Client: The target is the NIF system FeS cluster assembly NifU N-terminal domain-containing protein: MNDFAKLFEFEDLGQVLVMLDRGDDGPEVRLYFKPDGLGVCSVACSNFPGDEDEQWDHAEKGFATVDSQGVHSIVAKAMKVVPASLG

The starting nanobody, numbered sequentially, is: QVQLVESGGGLVQAGGSLRLSCAASGFSLSSFNPYWYRQAPGKEREWVAAIKSDNGNTRYADSVKGRFTISRDNAKNTVYLQMNSLKPEDTAVYYCNVEYKDPDILTFEYWGQGTQVTVSA

Computed backbone of the complex, before any changes:
């Protein structure tokens, strides 16, 4: 049995929840975060190659290998799409 | 400060109207696809309306078709939901959501904090 969620905490970003789930375009790894002044936002990696089984294998591997450094990098990128004030 | 702020909610009698606004600051809405969702007490969040950024086409949940209208004003960096012929079952917290699909691999989704709409019988 595999976990479907991982929780990370950062001094600069707060809490980030990573979930393995089924999205509109197939399996996805989705990161939830809450910037100041917004509700809970997210960024997802999806559209993995192959058939449904291969897509789930990719998503499960991605979720299994996610770590603190990778999570921080992805959420910091997501903050650039929504320009933050000085922080 | 970066914000998505819903406003325009409140208490209204059945048959009345409200206009919700979702004002963005600190970033431009022009490339995002705006959505409205709502969540009634004890229920899951449900989609209400969408407007596509590329062609402006609108779509609505069946429960609101003909009564609600989504629109946007990019010069004011704001999305609107005009709600007419309100019913008690429209009572919910309404959320503004904007989505940007990175052509490479990522989908970005940002949510406001919500505004309460209460429709009394």

Consultant: Every structure here, and every gain, loss or lack of change, is computed rather than measured.

Client: What happens with G26Q, I105V and L106I in the binder?

Consultant: They are predicted to diminish binding sharply, leaving no reliable pose. In the starting design, our template, Leu106 of the CDR3 loop rests against the target's Val43 and Cys45, Ile105 only grazes the target, and Gly26 has no lasting contact. Branching near the backbone at 106 may spoil that fit.

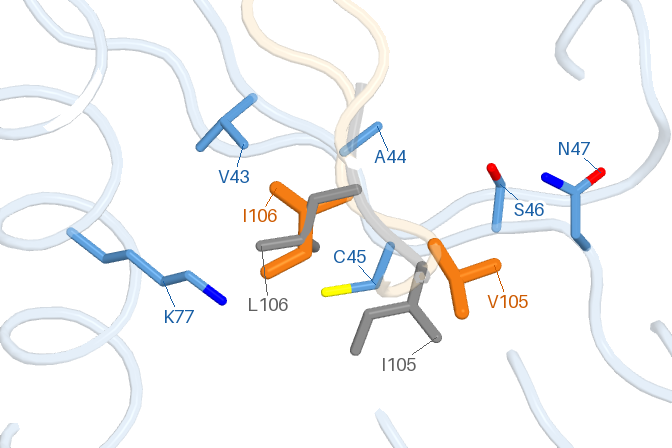
L106I and I105V near target Val43 to Asn47, with old side chains gray, new ones orange and target residues blue. Each close-up shows one of several predicted models, with close polar atoms joined by dashes; the description keeps to bonds found in a majority of the models.

Client: How about F32Y, D102S and Y110R?

Consultant: This candidate comes out far behind in the prediction and cannot be placed with confidence. The template's Tyr110 lies against target Phe33 and Cys41 and hydrogen-bonds to the Ala78 backbone, while Phe32 and Asp102 contribute little contact. Charged arginine plausibly suits that nonpolar spot poorly.

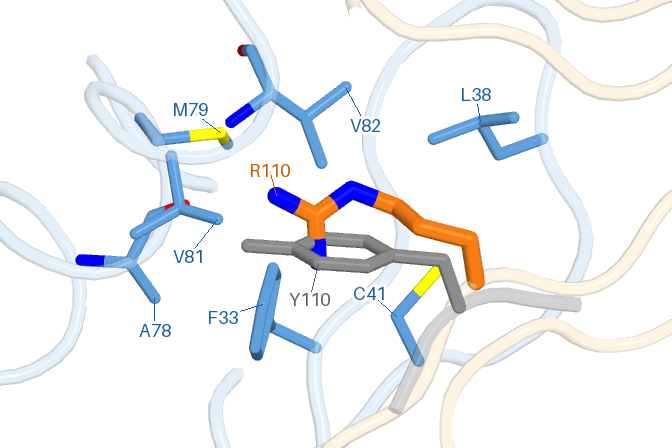
Y110R overlaid on the template's pose, near target Phe33, Cys41 and Ala78.

Client: And S53G, L106P and T107S?

Consultant: Binding is predicted to diminish greatly, with no dependable pose. Ser53 in CDR2 has no regular contact, but Thr107 pairs backbone to backbone with target Ala44. Proline next door could distort that pairing, and serine favors an extended strand less than threonine.

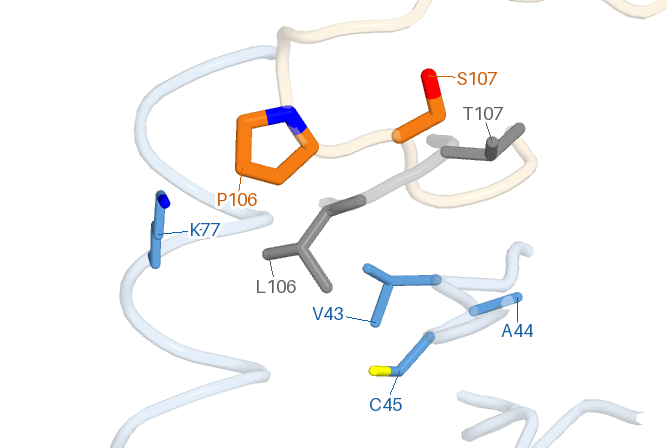
L106P and T107S overlaid on the template's pose, beside target Val43, Ala44 and Cys45.

Client: What of F27V, I105L and E109R?

Consultant: They fall far behind in the prediction, and the pose is uncertain. The template's Phe27 in CDR1 touches target Val82 and Pro83, and Glu109 forms a salt bridge with target Arg30. Valine offers less surface, and arginine would put like charges together, so either may hurt.

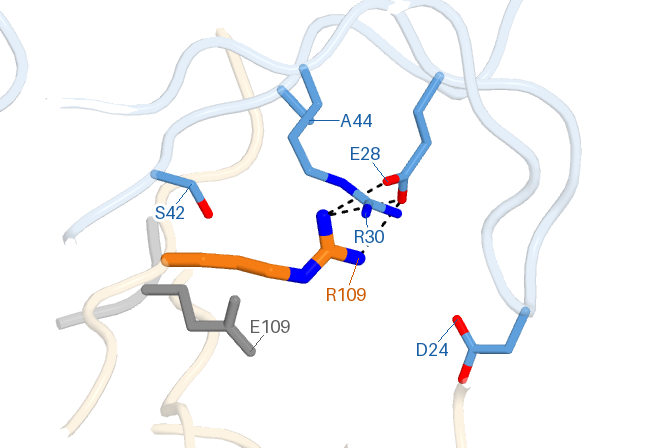
E109R near target Arg30 and Ser42.

Client: Suppose we make D102Y, I105L and Y110L?

Consultant: That is predicted to diminish binding heavily, without a trustworthy pose. Leucine keeps position 110 nonpolar but lacks the ring and hydroxyl that tyrosine brings to target Phe33, Cys41 and Ala78. Greasiness alone may be insufficient, though the other mutations cloud this.

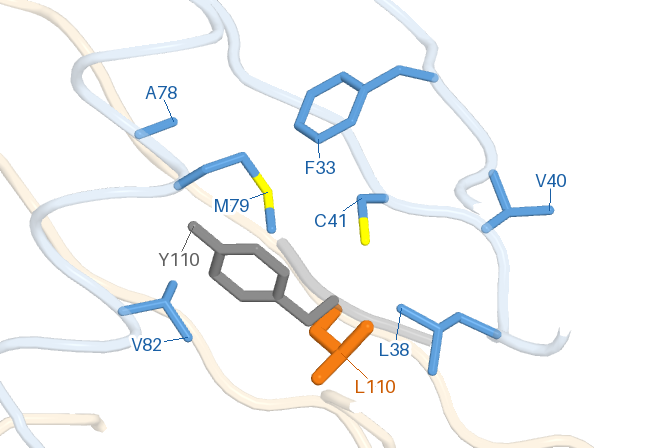
Y110L among target Phe33, Cys41 and Ala78.

Client: What do P34T, N55D and L106E do?

Consultant: The candidate lands far behind in the prediction, with its placement unresolved. Binder Pro34 and Asn55 have no consistent target contact, so suspicion falls on putting a charge where Leu106 covers the target's nonpolar Val43 and Cys45.

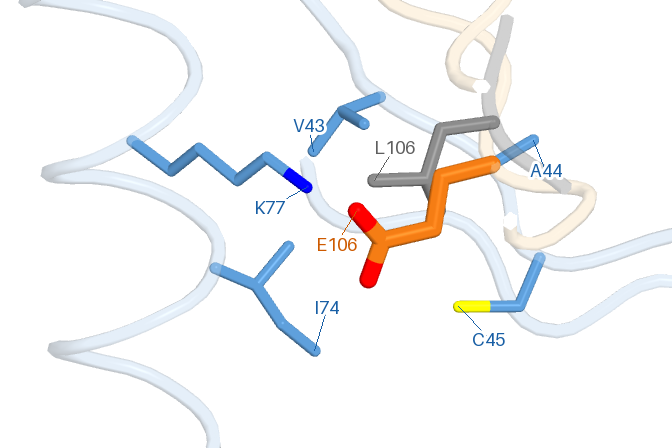
L106E beside target Val43 and Cys45.

Client: What about F32W, P103G and E109S?

Consultant: These are predicted to boost binding, and the candidate becomes the template. Trp32 in CDR1 settles against target Val82, where Phe32 merely brushed Val81. Ser109 gives up the Arg30 salt bridge but keeps its backbone bond to target Ser42, so that bridge appears dispensable. Gly103 makes no lasting contact but may loosen the loop, as binder Asp104 gains a backbone hydrogen bond to target Asn47. Binder Val2 also reaches target Leu38. No single mutation can claim the credit.

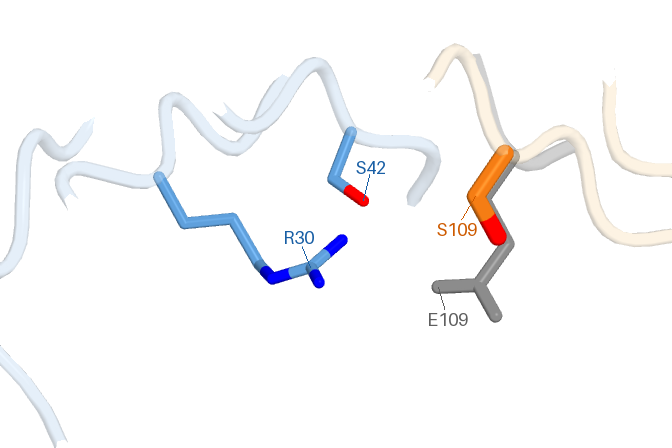
E109S near target Arg30 and Ser42.

Client: From there, S28Y and D102F?

Consultant: The pair is predicted to diminish binding severely, and no convincing pose emerges. Neither binder Ser28 nor Asp102 holds the target steadily in the template, so lost contacts do not explain it.

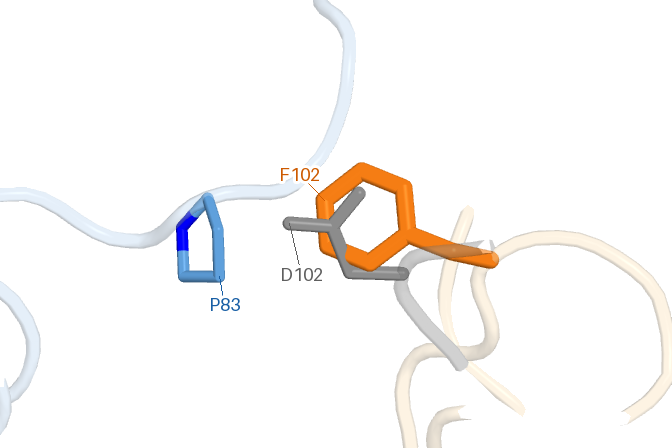
D102F overlaid on the template's pose, near target Pro83.

Client: How do K101R, L106E and F108L fare?

Consultant: They come out far behind in the prediction, lacking a reliable pose. Binder Lys101 only skims target Asp25, but Leu106 covers Cys45 and Phe108 sits against Val43 and Ala78. Adding charge while removing a ring probably undermines this hydrophobic patch.

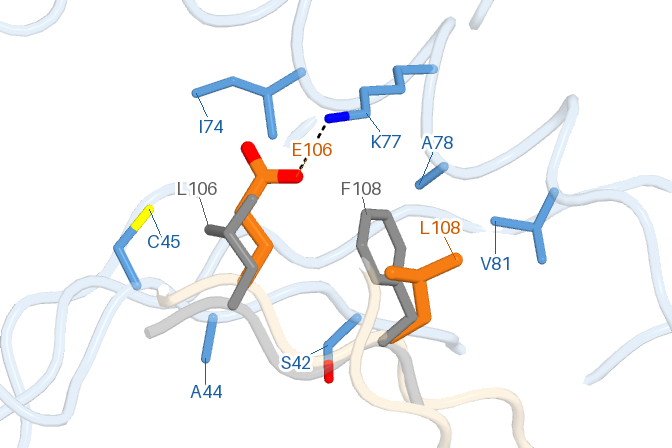
F108L and L106E near target Cys45 and Ala78.

Client: And Y100F with Y110's neighbor changed by F108P?

Consultant: Binding is predicted to diminish steeply, with the pose left in doubt. The template's Tyr100 contacts target Ala84, and phenylalanine removes only its hydroxyl. Proline at 108 seems the likelier culprit, removing the ring from target Val43 and Ala78 and kinking the binder's strand.

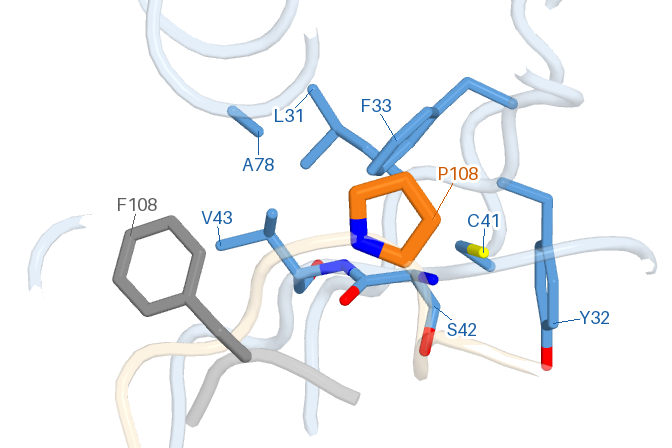
F108P overlaid on the template's pose, near target Val43 and Ala78.

Client: What follows from S28P, I105S and F108Y?

Consultant: This set comes out ahead in the prediction and is carried into the template. Tyr108 keeps the contacts with target Val43 and Ala78 and adds Pro83. Pro28 meets target Leu86, where serine had no stable partner, though binder Val2 loses Leu38. Ser105 retains isoleucine's backbone bond to target Ser46. The added nonpolar contacts may account for the gain.

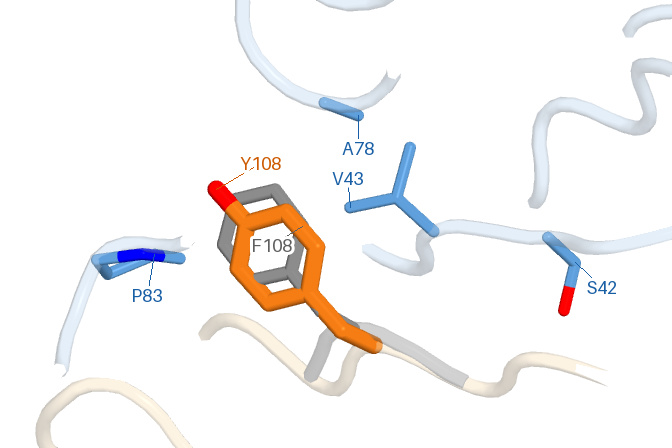
F108Y among target Val43, Ala78 and Pro83.

Client: How about D102T, S105D and S109L?

Consultant: They are predicted to diminish binding greatly. Binder positions 105 and 109 keep their backbone bonds to target Ser46 and Ser42, but Thr102 loses aspartate's faint touch on Pro83, and Pro28 leaves Leu86. Such small contact changes hardly explain the drop.

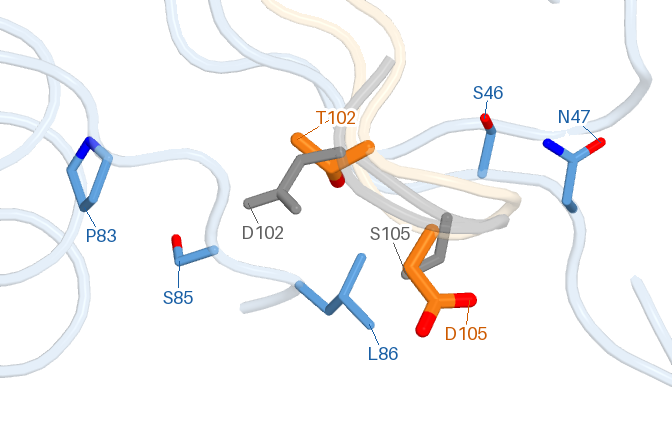
S105D and D102T near target Ser46, Asn47 and Pro83.

Client: What about L106M, S109E and Y110E?

Consultant: The candidate ends far behind in the prediction, with no credible pose. Methionine keeps 106 nonpolar, and Glu109 restores the starting residue. Glu110, however, puts a charge where tyrosine meets target Cys41 and the Ala78 backbone, making it my main suspect.

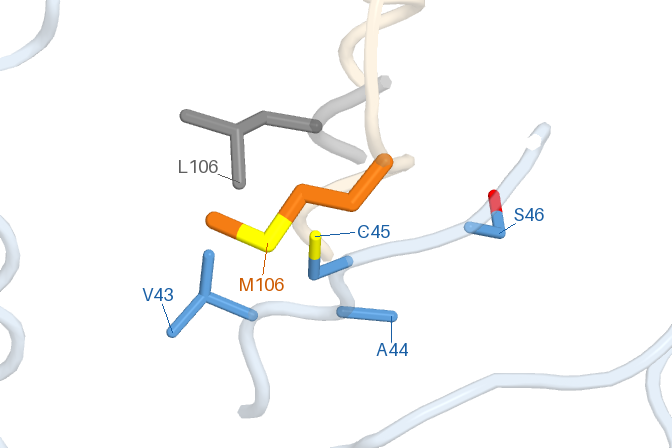
L106M overlaid on the template's pose, beside target Val43 to Ser46.

Client: And S105T with Y108F?

Consultant: They come out about level in the prediction, so the template stays. Thr105 preserves the backbone bond to target Ser46, and Phe108 still covers Val43 and Ala78, trading Pro83 for Val82. Binder Pro28 loses target Leu86. This suggests the ring at 108 matters more than its hydroxyl.

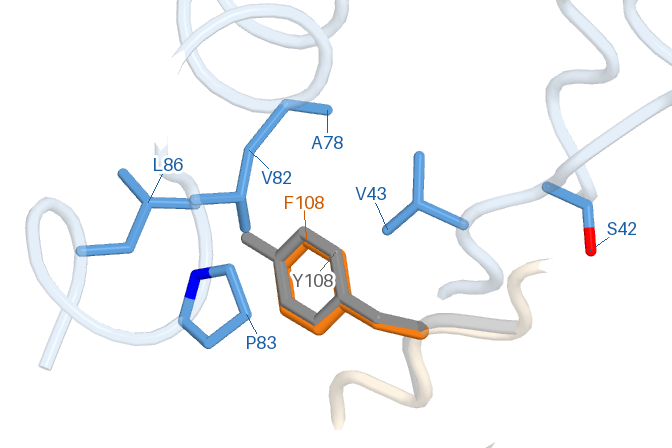
Y108F near target Val43, Ala78, Val82 and Pro83.

Client: What happens with Y100P, D104P and S105T?

Consultant: A large loss puts this candidate behind in the prediction, and its pose is unreliable. The template's Tyr100 only glances off target Pro83, while Asp104 and Ser105 make backbone bonds to Asn47 and Ser46. Thr105 was just tolerated, so the prolines probably bend CDR3 away from this pairing.

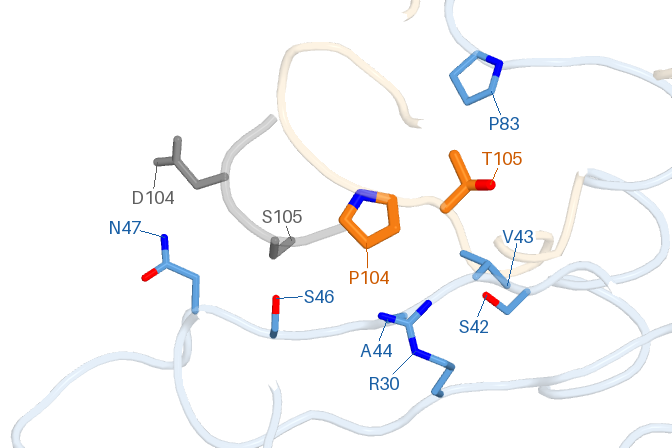
D104P and S105T overlaid on the template's pose, near target Ser46 and Asn47.

Client: And D102E with L106M?

Consultant: They are predicted to boost binding, giving a new template. Glu102, a carbon longer than the aspartate that grazed target Pro83, forms a salt bridge with Lys77. Flexible Met106 touches target Ala44 as well as Cys45, although binder Pro28 loses Leu86. Either mutation could drive the gain, and methionine's earlier poor showing likely reflects its companions.

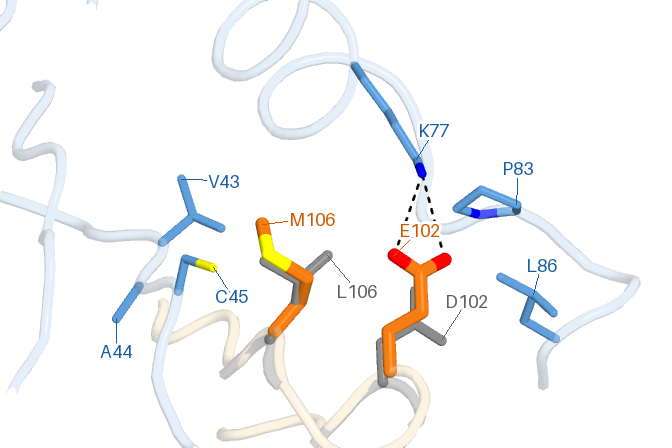
L106M and D102E near target Ala44, Cys45 and Lys77.

Client: Which design is best overall?

Consultant: This one, far ahead of the start in the prediction and with a confidently modelled interface. It carries S28P, F32W, D102E, P103G, I105S, L106M, F108Y and E109S: QVQLVESGGGLVQAGGSLRLSCAASGFPLSSWNPYWYRQAPGKEREWVAAIKSDNGNTRYADSVKGRFTISRDNAKNTVYLQMNSLKPEDTAVYYCNVEYKEGDSMTYSYWGQGTQVTVSA

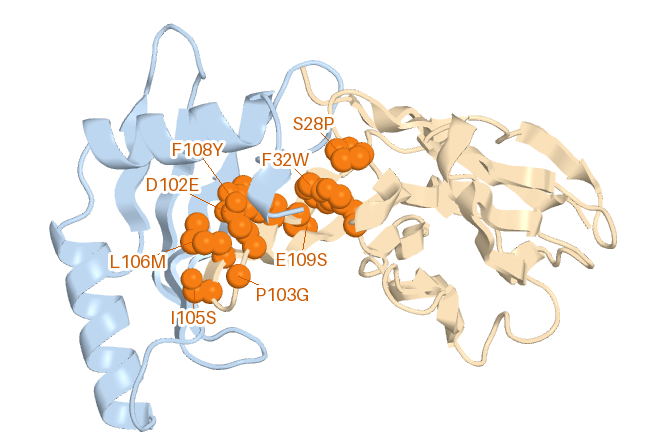
The whole final complex, target pale blue and binder pale orange, with side chains that differ from the start as orange spheres.

Client: So what does this target want from a binder?

Consultant: The predictions favor an extended strand running through CDR3 into the framework, with binder residues 104, 105, 107, 109 and 111 making backbone hydrogen bonds to target Asn47, Ser46, Ala44, Ser42 and Gly39. Small polar side chains suffice at 105 and 109.

Along that strand, they favor methionine or leucine at 106 against target Cys45, an aromatic ring at 108 over Val43 and Ala78, and tyrosine at 110 by Cys41 and the Ala78 backbone. Around it, binder Glu102 pairs with target Lys77, Trp32 covers Val82, and framework Leu4 and Gln113 flank Leu38.

They disfavor prolines within the strand, charges at 106 or 110, and losing the ring at 108 or 110. Each of those came with other mutations, so these warnings remain inferences.